Mutation review of a minibinder against an Asp23/Gls24 family protein

The starting design is a 63-residue minibinder that sits along a strand and a neighbouring loop of its target, an Asp23/Gls24 family envelope stress response protein from unclassified Actinomycetota. All structures here are computed, so every effect on binding is a prediction rather than a measurement.

Target sequence: MSDPRPDAAPAGGGGVTISDNVVAKVAFKAISGIEGIHALGGTSSRALAGLRGDKATPGISVDLHEGSVDIDITMSIVFGASVPAIAEACRKAVSQQVEATTGLPVRAVNVLVTDVVFPEDQAGSPS

Starting binder sequence: SNPIKLVPRFKGKRLLINFEFTKDGVIGYVIDLDTGKKHPPFILSLNFTVADVFEKLEELANQ

The predicted pose of the binder on its target:
Amino acid sequence: MSDPRPDAAPAGGGGVTISDNVVAKVAFKAISGIEGIHALGGTSSRALAGLRGDKATPGISVDLHEGSVDIDITMSIVFGASVPAIAEACRKAVSQQVEATTGLPVRAVNVLVTDVVFPEDQAGSPS
Amino acid sequence: SNPIKLVPRFKGKRLLINFEFTKDGVIGYVIDLDTGKKHPPFILSLNFTVADVFEKLEELANQ
């Protein structure tokens, strides 16, 4: 007699059920190694997140649309960084990894740079 | 192509900068987020940096 009460077993959904959390983690990992990015998220991103647990994927917002994915990324970048190079690297890495993981097309990867790290700030003012 | 936007703080103002990529260069559009006013656009190279953007903003501020 099978035990029907273990809710720890699958929550329903048959084949592939992908949550916003999984997509956000994939996107976060995909962009973490891109040169020129100082940090993901920021003061504004933290305020918007409201400390709801978005700390694992700061600055990543996922919108699952009918059969597609929109991804918004908030970041700070270094003063000397090439803006187009970062935009393209983010779009390419995120689209490749999210589509490979979810099977869903990525419709948009929007990058919002909310802060810039200047050379004196980056040097850490060794007093 | 997918857009990238900058929302820098510049001289006490919050600005939104959108970019339009063309085959010959990139057009930067600046909006003052406090007032909604649009500033004159500026032209950047296809491989522009953040430093290039701030140089353009300084030029606008000094006019």

The binder's first strand pairs with the target through backbone hydrogen bonds, running from binder P3, K5 and V7 to target V111 and V113. Binder I4 and L6 lie against a hydrophobic patch that includes target V83 and V113. Further along the binder, F48 through A51 follow the target from P84 back to F79, with more backbone hydrogen bonds. Binder F21 rests on target P84, and binder F54, in the helix, meets target F79, V116 and F118.

Trial 1. With N47D, predicted binding holds steady. The original asparagine, in a binder loop, only grazes target S82 and P84. With aspartate there, the binder backbone hydrogen bonds to S82, but this brings no evident benefit. The starting design remains the current lead.

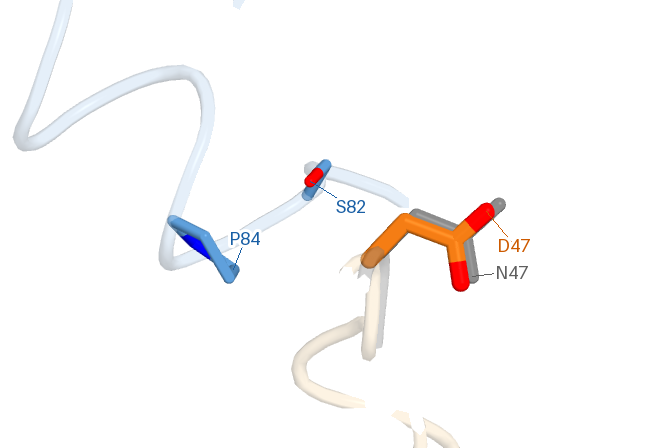
Binder N47D beside target S82 and P84, with the old side chain gray, the new one orange and target residues blue. The close-ups each come from a single predicted structure, whose polar contacts are dashed; the description keeps to bonds found in a majority of the models.

Trial 2. Per the model, combining P3R, L6M and N47D probably enhances recognition of the target greatly. Binder R3 keeps proline's contacts with target N110 and V111 and adds a hydrogen bond from its backbone to N110. Proline lacks an amide hydrogen, so replacing it may suit this strand. Binder M6 stays on target V113 but leaves V83, and binder D47 again bonds to target S82. Meanwhile, binder I4 loses its contacts with target V83, V111 and V113. This trial cannot assign the gain to any one mutation, and all three carry forward in the current lead.

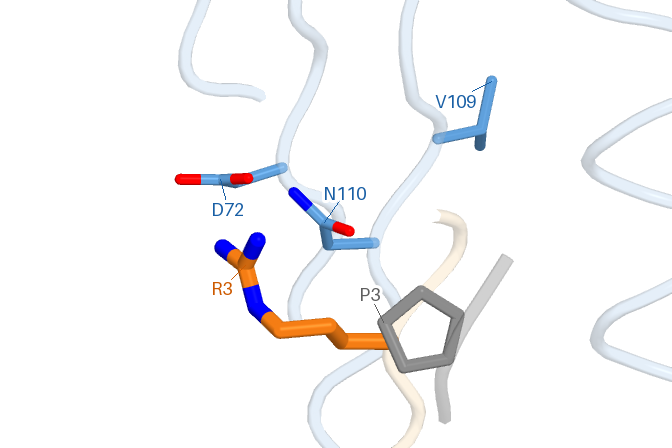
Binder P3R with target D72, V109 and N110.

Trial 3. If the binder undergoes F21Q, its complex with the target is expected to form about as readily. The phenylalanine on the binder's second strand leans on target P84, whereas glutamine finds no lasting contact. That ring contact therefore seems dispensable. The current lead keeps F21.

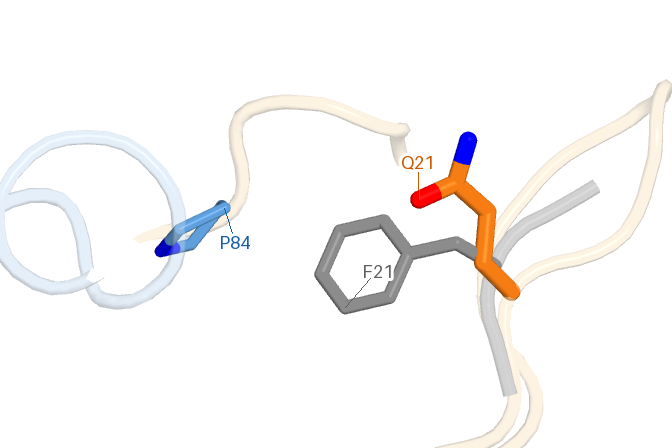
Binder F21Q near target P84.

Trial 4. With F54L, modelled binding weakens. In the current lead, this helix residue touches target F79. Leucine keeps that contact and adds target F118, while binder V7 picks up target T114, so the contacts alone do not explain the decline. An aromatic ring may simply be the better partner for F79. The mutation is dropped.

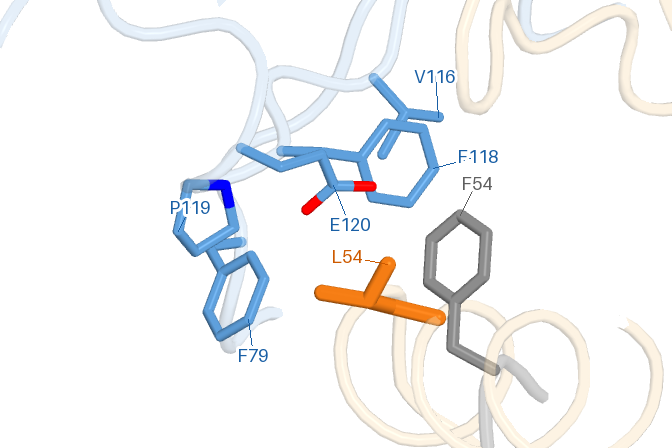
Binder F54L with target F79, V116, F118, P119 and E120.

Trial 5. Per the model, I4W probably impairs recognition of the target severely. Isoleucine on the first strand touches target A87, while tryptophan also reaches target V83, I86, C90, V111 and V113. Elsewhere, binder D47 and F48 lose their backbone hydrogen bonds to target S82. One reading is that the bulky indole wedges into the hydrophobic patch and shifts the binder loop out of place. The current lead keeps I4.

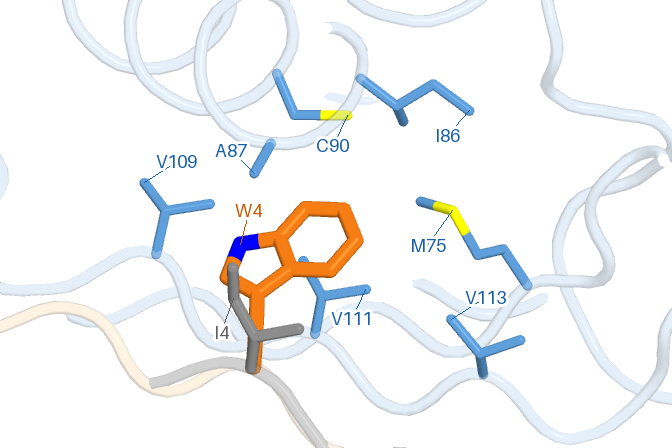
Binder I4W among target I86, A87, C90, V111 and V113.

Trial 6. If the binder undergoes R3Q, I4V and F48K, its complex is predicted to form far less readily. Beforehand, binder R3 engages target N110 and V111, binder I4 touches target A87, and binder F48 covers target V83 and P84. The variant cannot be placed reliably on the target, so its contacts are unknown. A charged lysine over that nonpolar surface is a plausible cause, though it is not isolated here. None of the three is kept.

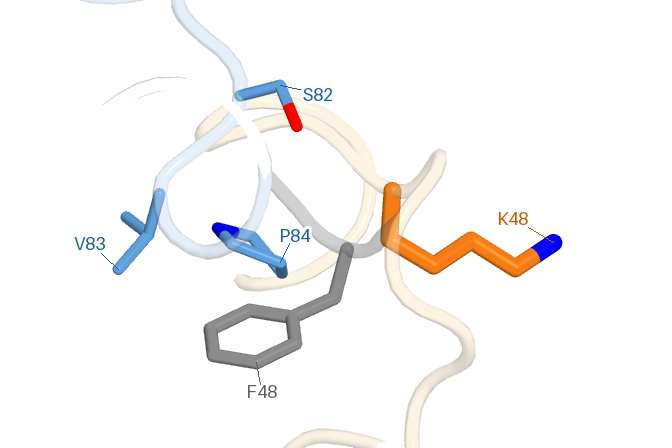
Binder F48K with target S82, V83 and P84.

Trial 7. With D47N, computed binding stays about level. The restored asparagine makes the same backbone hydrogen bond to target S82 as aspartate does. Together with trial 1, this suggests that the charge at binder position 47 matters little, and that the gain in trial 2 comes from the strand mutations. The current lead retains D47.

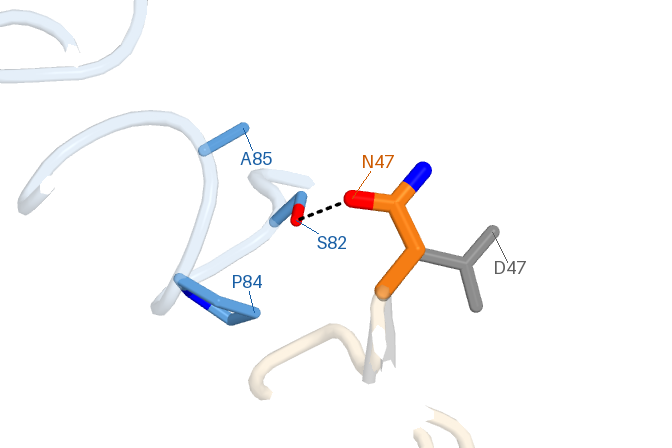
Binder D47N beside target S82, P84 and A85.

Trial 8. Per the model, S1K, R3Y and F21N together probably impair recognition of the target. Binder K1 lies against target R107 and A108, which serine only brushes, and hydrogen bonds to the R107 backbone. Binder Y3 preserves arginine's contacts, and binder N2 gains a backbone hydrogen bond to target N110. Binder N21 lets go of target P84, but the same loss is tolerated in trial 3. The contacts offer no clear cause, and the current lead stands.

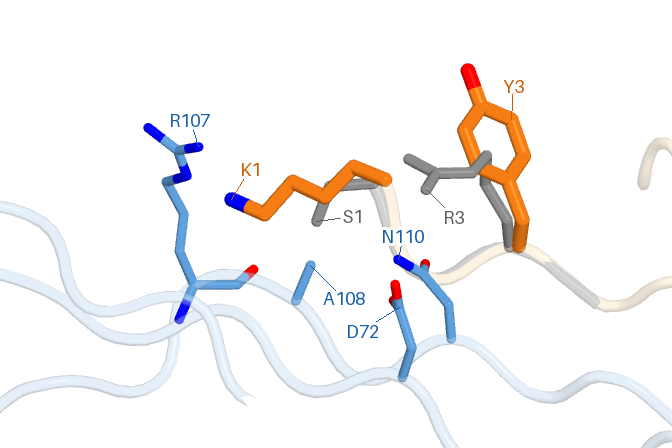
Binder R3Y and S1K with target D72, R107, A108 and N110.

Trial 9. If the binder undergoes V50A, its complex is expected to form more readily. At the start of the binder helix, alanine touches target I77, F79 and V116 just as valine does, and keeps the backbone hydrogen bond with target A81. Since the partners are unchanged, any reason is an inference: a methyl group may fit this spot more comfortably, and alanine generally suits a helix better than branched valine. V50A joins the current lead.

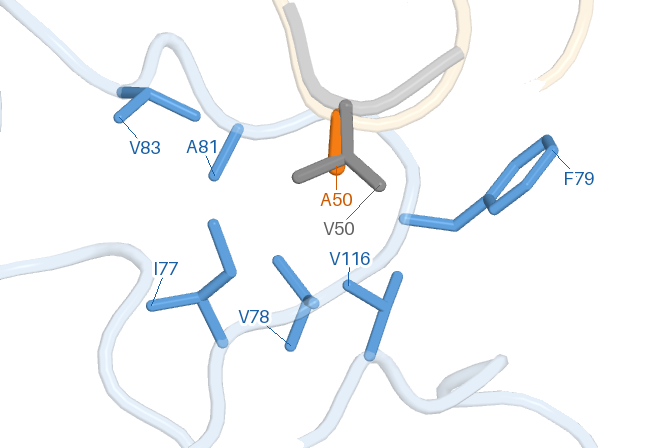
Binder V50A among target I77, F79, A81 and V116.

Trial 10. With V7W, predicted binding weakens sharply. Just past the binder's first strand, both residues make a backbone hydrogen bond with target V113. Tryptophan adds contacts with target L112 and T114, while binder T49 loses touch with target S82. As in trial 5, a large ring along the paired strands may disturb how the binder loop sits. V7 stays.

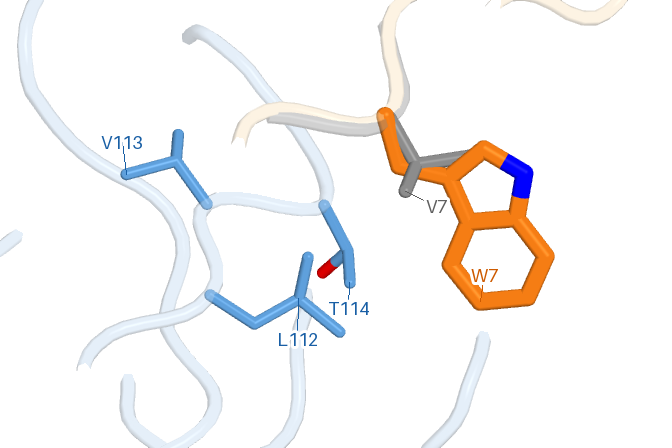
Binder V7W against target L112, V113 and T114.

Trial 11. Per the model, M6R probably causes a large loss of target recognition. Methionine on the first strand rests on target V113, whereas the arginine variant has no dependable bound arrangement. Burying a charge against this hydrophobic part of the target is likely to be costly. The current lead keeps M6.

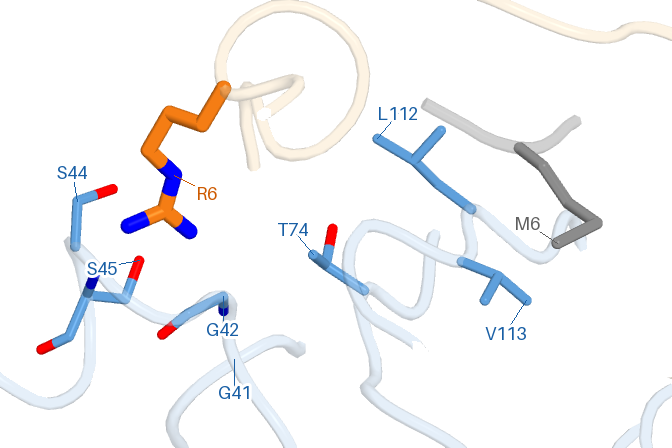
Binder M6R, laid onto the earlier design's pose, near target T74, L112 and V113.

Trial 12. If the binder undergoes L46F, its complex is predicted to form about as readily. Either side chain at this loop position only skims target P84, so the ring seems to have little to engage. Binder T49 loses contact with target S82, and binder A50 with target I77, at no apparent cost. That cautions against blaming trial 10 on the T49 contact alone. The mutation is not carried forward.

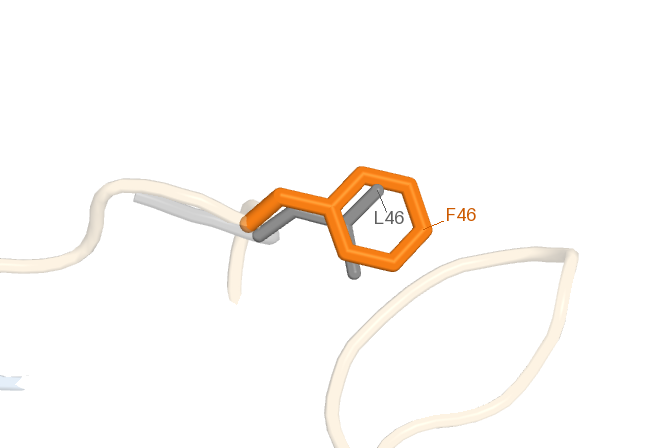
Binder L46F, with no target residue close enough to be drawn.

Trial 13. With K5M, F21G and T49Y, modelled binding weakens. Binder M5 maintains the backbone pairing with target V111 and V113, and binder Y49 lies along target G80, A81 and S82 as threonine does. Binder G21 gives up target P84, binder A50 leaves target I77, and binder A51 loses its backbone hydrogen bond with target F79. Tyrosine might displace the start of the helix, or glycine might loosen the binder's second strand, but the effects cannot be separated. The current lead is unchanged.

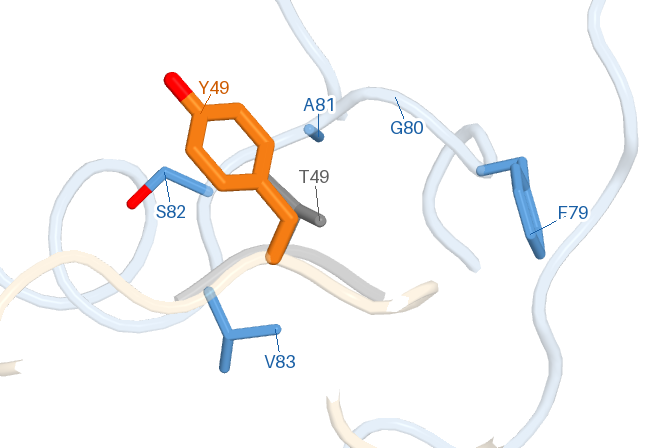
Binder T49Y along target F79, G80, A81, S82 and V83.

Trial 14. Per the model, the set of I4Y, D47Y and T49Y probably impairs recognition of the target greatly. In the current lead, binder I4 touches target A87, binder D47 bonds to target S82, and binder T49 follows target G80 through S82. No trustworthy placement emerges for the variant. Crowding at binder position 4 would agree with trial 5, although any of the tyrosines could contribute. All three are dropped.

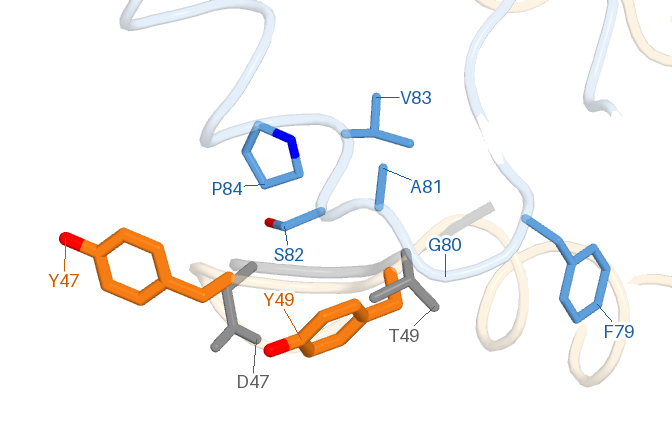
Binder T49Y and D47Y with target residues F79 through P84.

Trial 15. If the binder undergoes M6L, its complex is expected to form less readily. Leucine and methionine both touch target V113, but with leucine, binder A50 loses contact with target I77. That loss is tolerated in trial 12, so it is an incomplete explanation. Methionine's flexible, unbranched chain may fit better here. This reversal isolates position 6 and suggests that L6M contributes to the gain in trial 2. M6 stays.

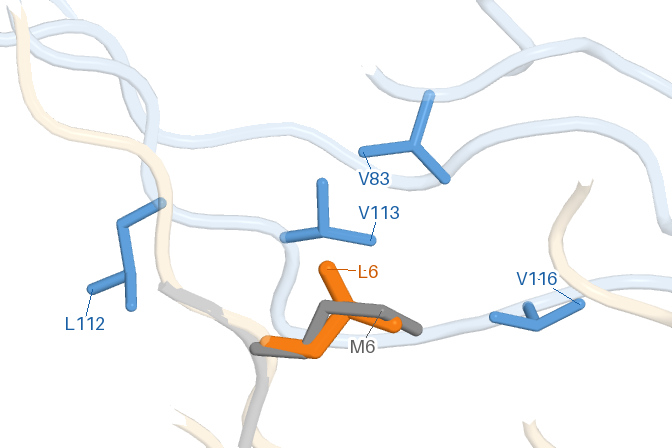
Binder M6L with target V83, L112, V113 and V116.

Trial 16. With N2G, F48Y and A50G, predicted binding holds steady. Binder G2 gives up asparagine's contact with target R91 and its hydrogen bond to target V109. Binder Y48 still covers target V83 and P84, though both it and binder T49 lose their links to target S82. Binder G50 sheds alanine's packing and moves its backbone hydrogen bond from target A81 to F79. New contacts may compensate, as binder S1 pairs with the backbone of target V109 and binder V7 meets target T114. The current lead stands.

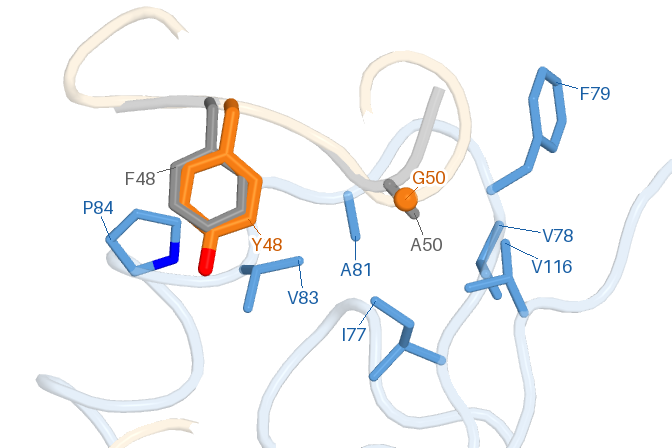
Binder A50G and F48Y among target I77, F79, A81, V83, P84 and V116.

Trial 17. Per the model, R3Q probably leaves recognition of the target intact. Like arginine, glutamine lies against target N110 and makes backbone hydrogen bonds with target N110 and V111, so the positive charge appears unnecessary. This also points to I4V, F48K or the combination as the likelier source of the loss in trial 6. The current lead keeps R3.

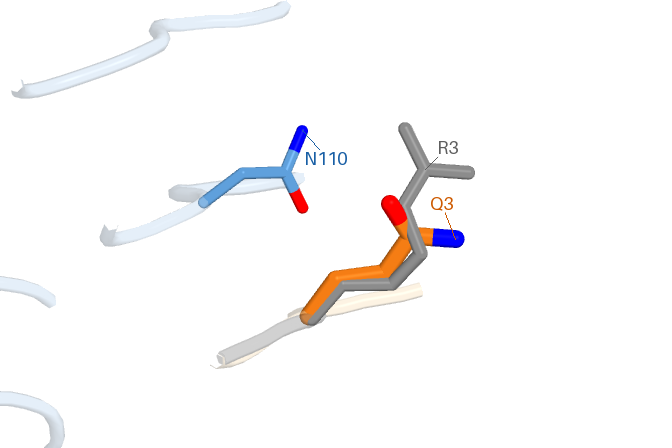
Binder R3Q beside target N110.

The best design overall is the one from trial 9, carrying P3R, L6M, N47D and V50A. It is predicted to bind far better than the starting design, and its interface is modelled with confidence.

Final binder sequence: SNRIKMVPRFKGKRLLINFEFTKDGVIGYVIDLDTGKKHPPFILSLDFTAADVFEKLEELANQ

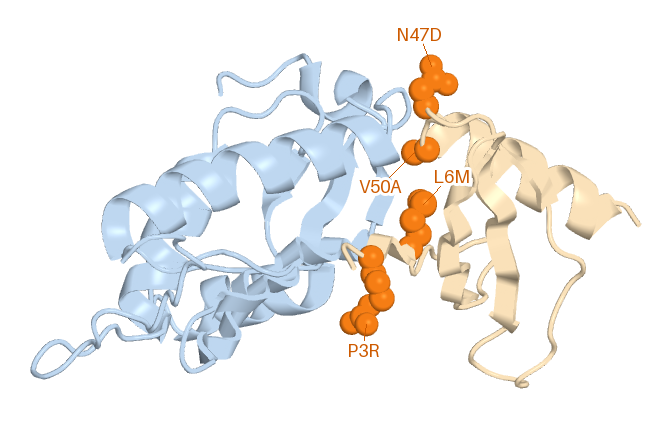
The whole final complex, with the target pale blue, the binder pale orange and the side chains that differ from the start as orange spheres.

The predictions favor a binder that pairs its backbone with target V111 and V113 and presents moderately sized nonpolar side chains along that strand. On the binder, this means isoleucine at 4, methionine in preference to leucine at 6, and valine at 7, with either arginine or glutamine at 3. Tryptophan at 4 or 7 is strongly disfavored despite touching more of the target, and arginine at 6 is also a large predicted loss. Binder R9 forms a salt bridge with target D115 in the final model, though no trial tests its value.

Along target F79 through P84, the predictions favor close backbone contact from binder positions 48 to 51. Alanine is preferred to valine at binder 50, and phenylalanine to leucine at binder 54. An aromatic ring at binder 48, over target V83 and P84, looks worth keeping, while lysine at 48 and tyrosine at 49 warrant caution, although that evidence comes only from combined mutations. Binder positions 21, 46 and 47 tolerate the single substitutions tried and appear to contribute little through their side chains.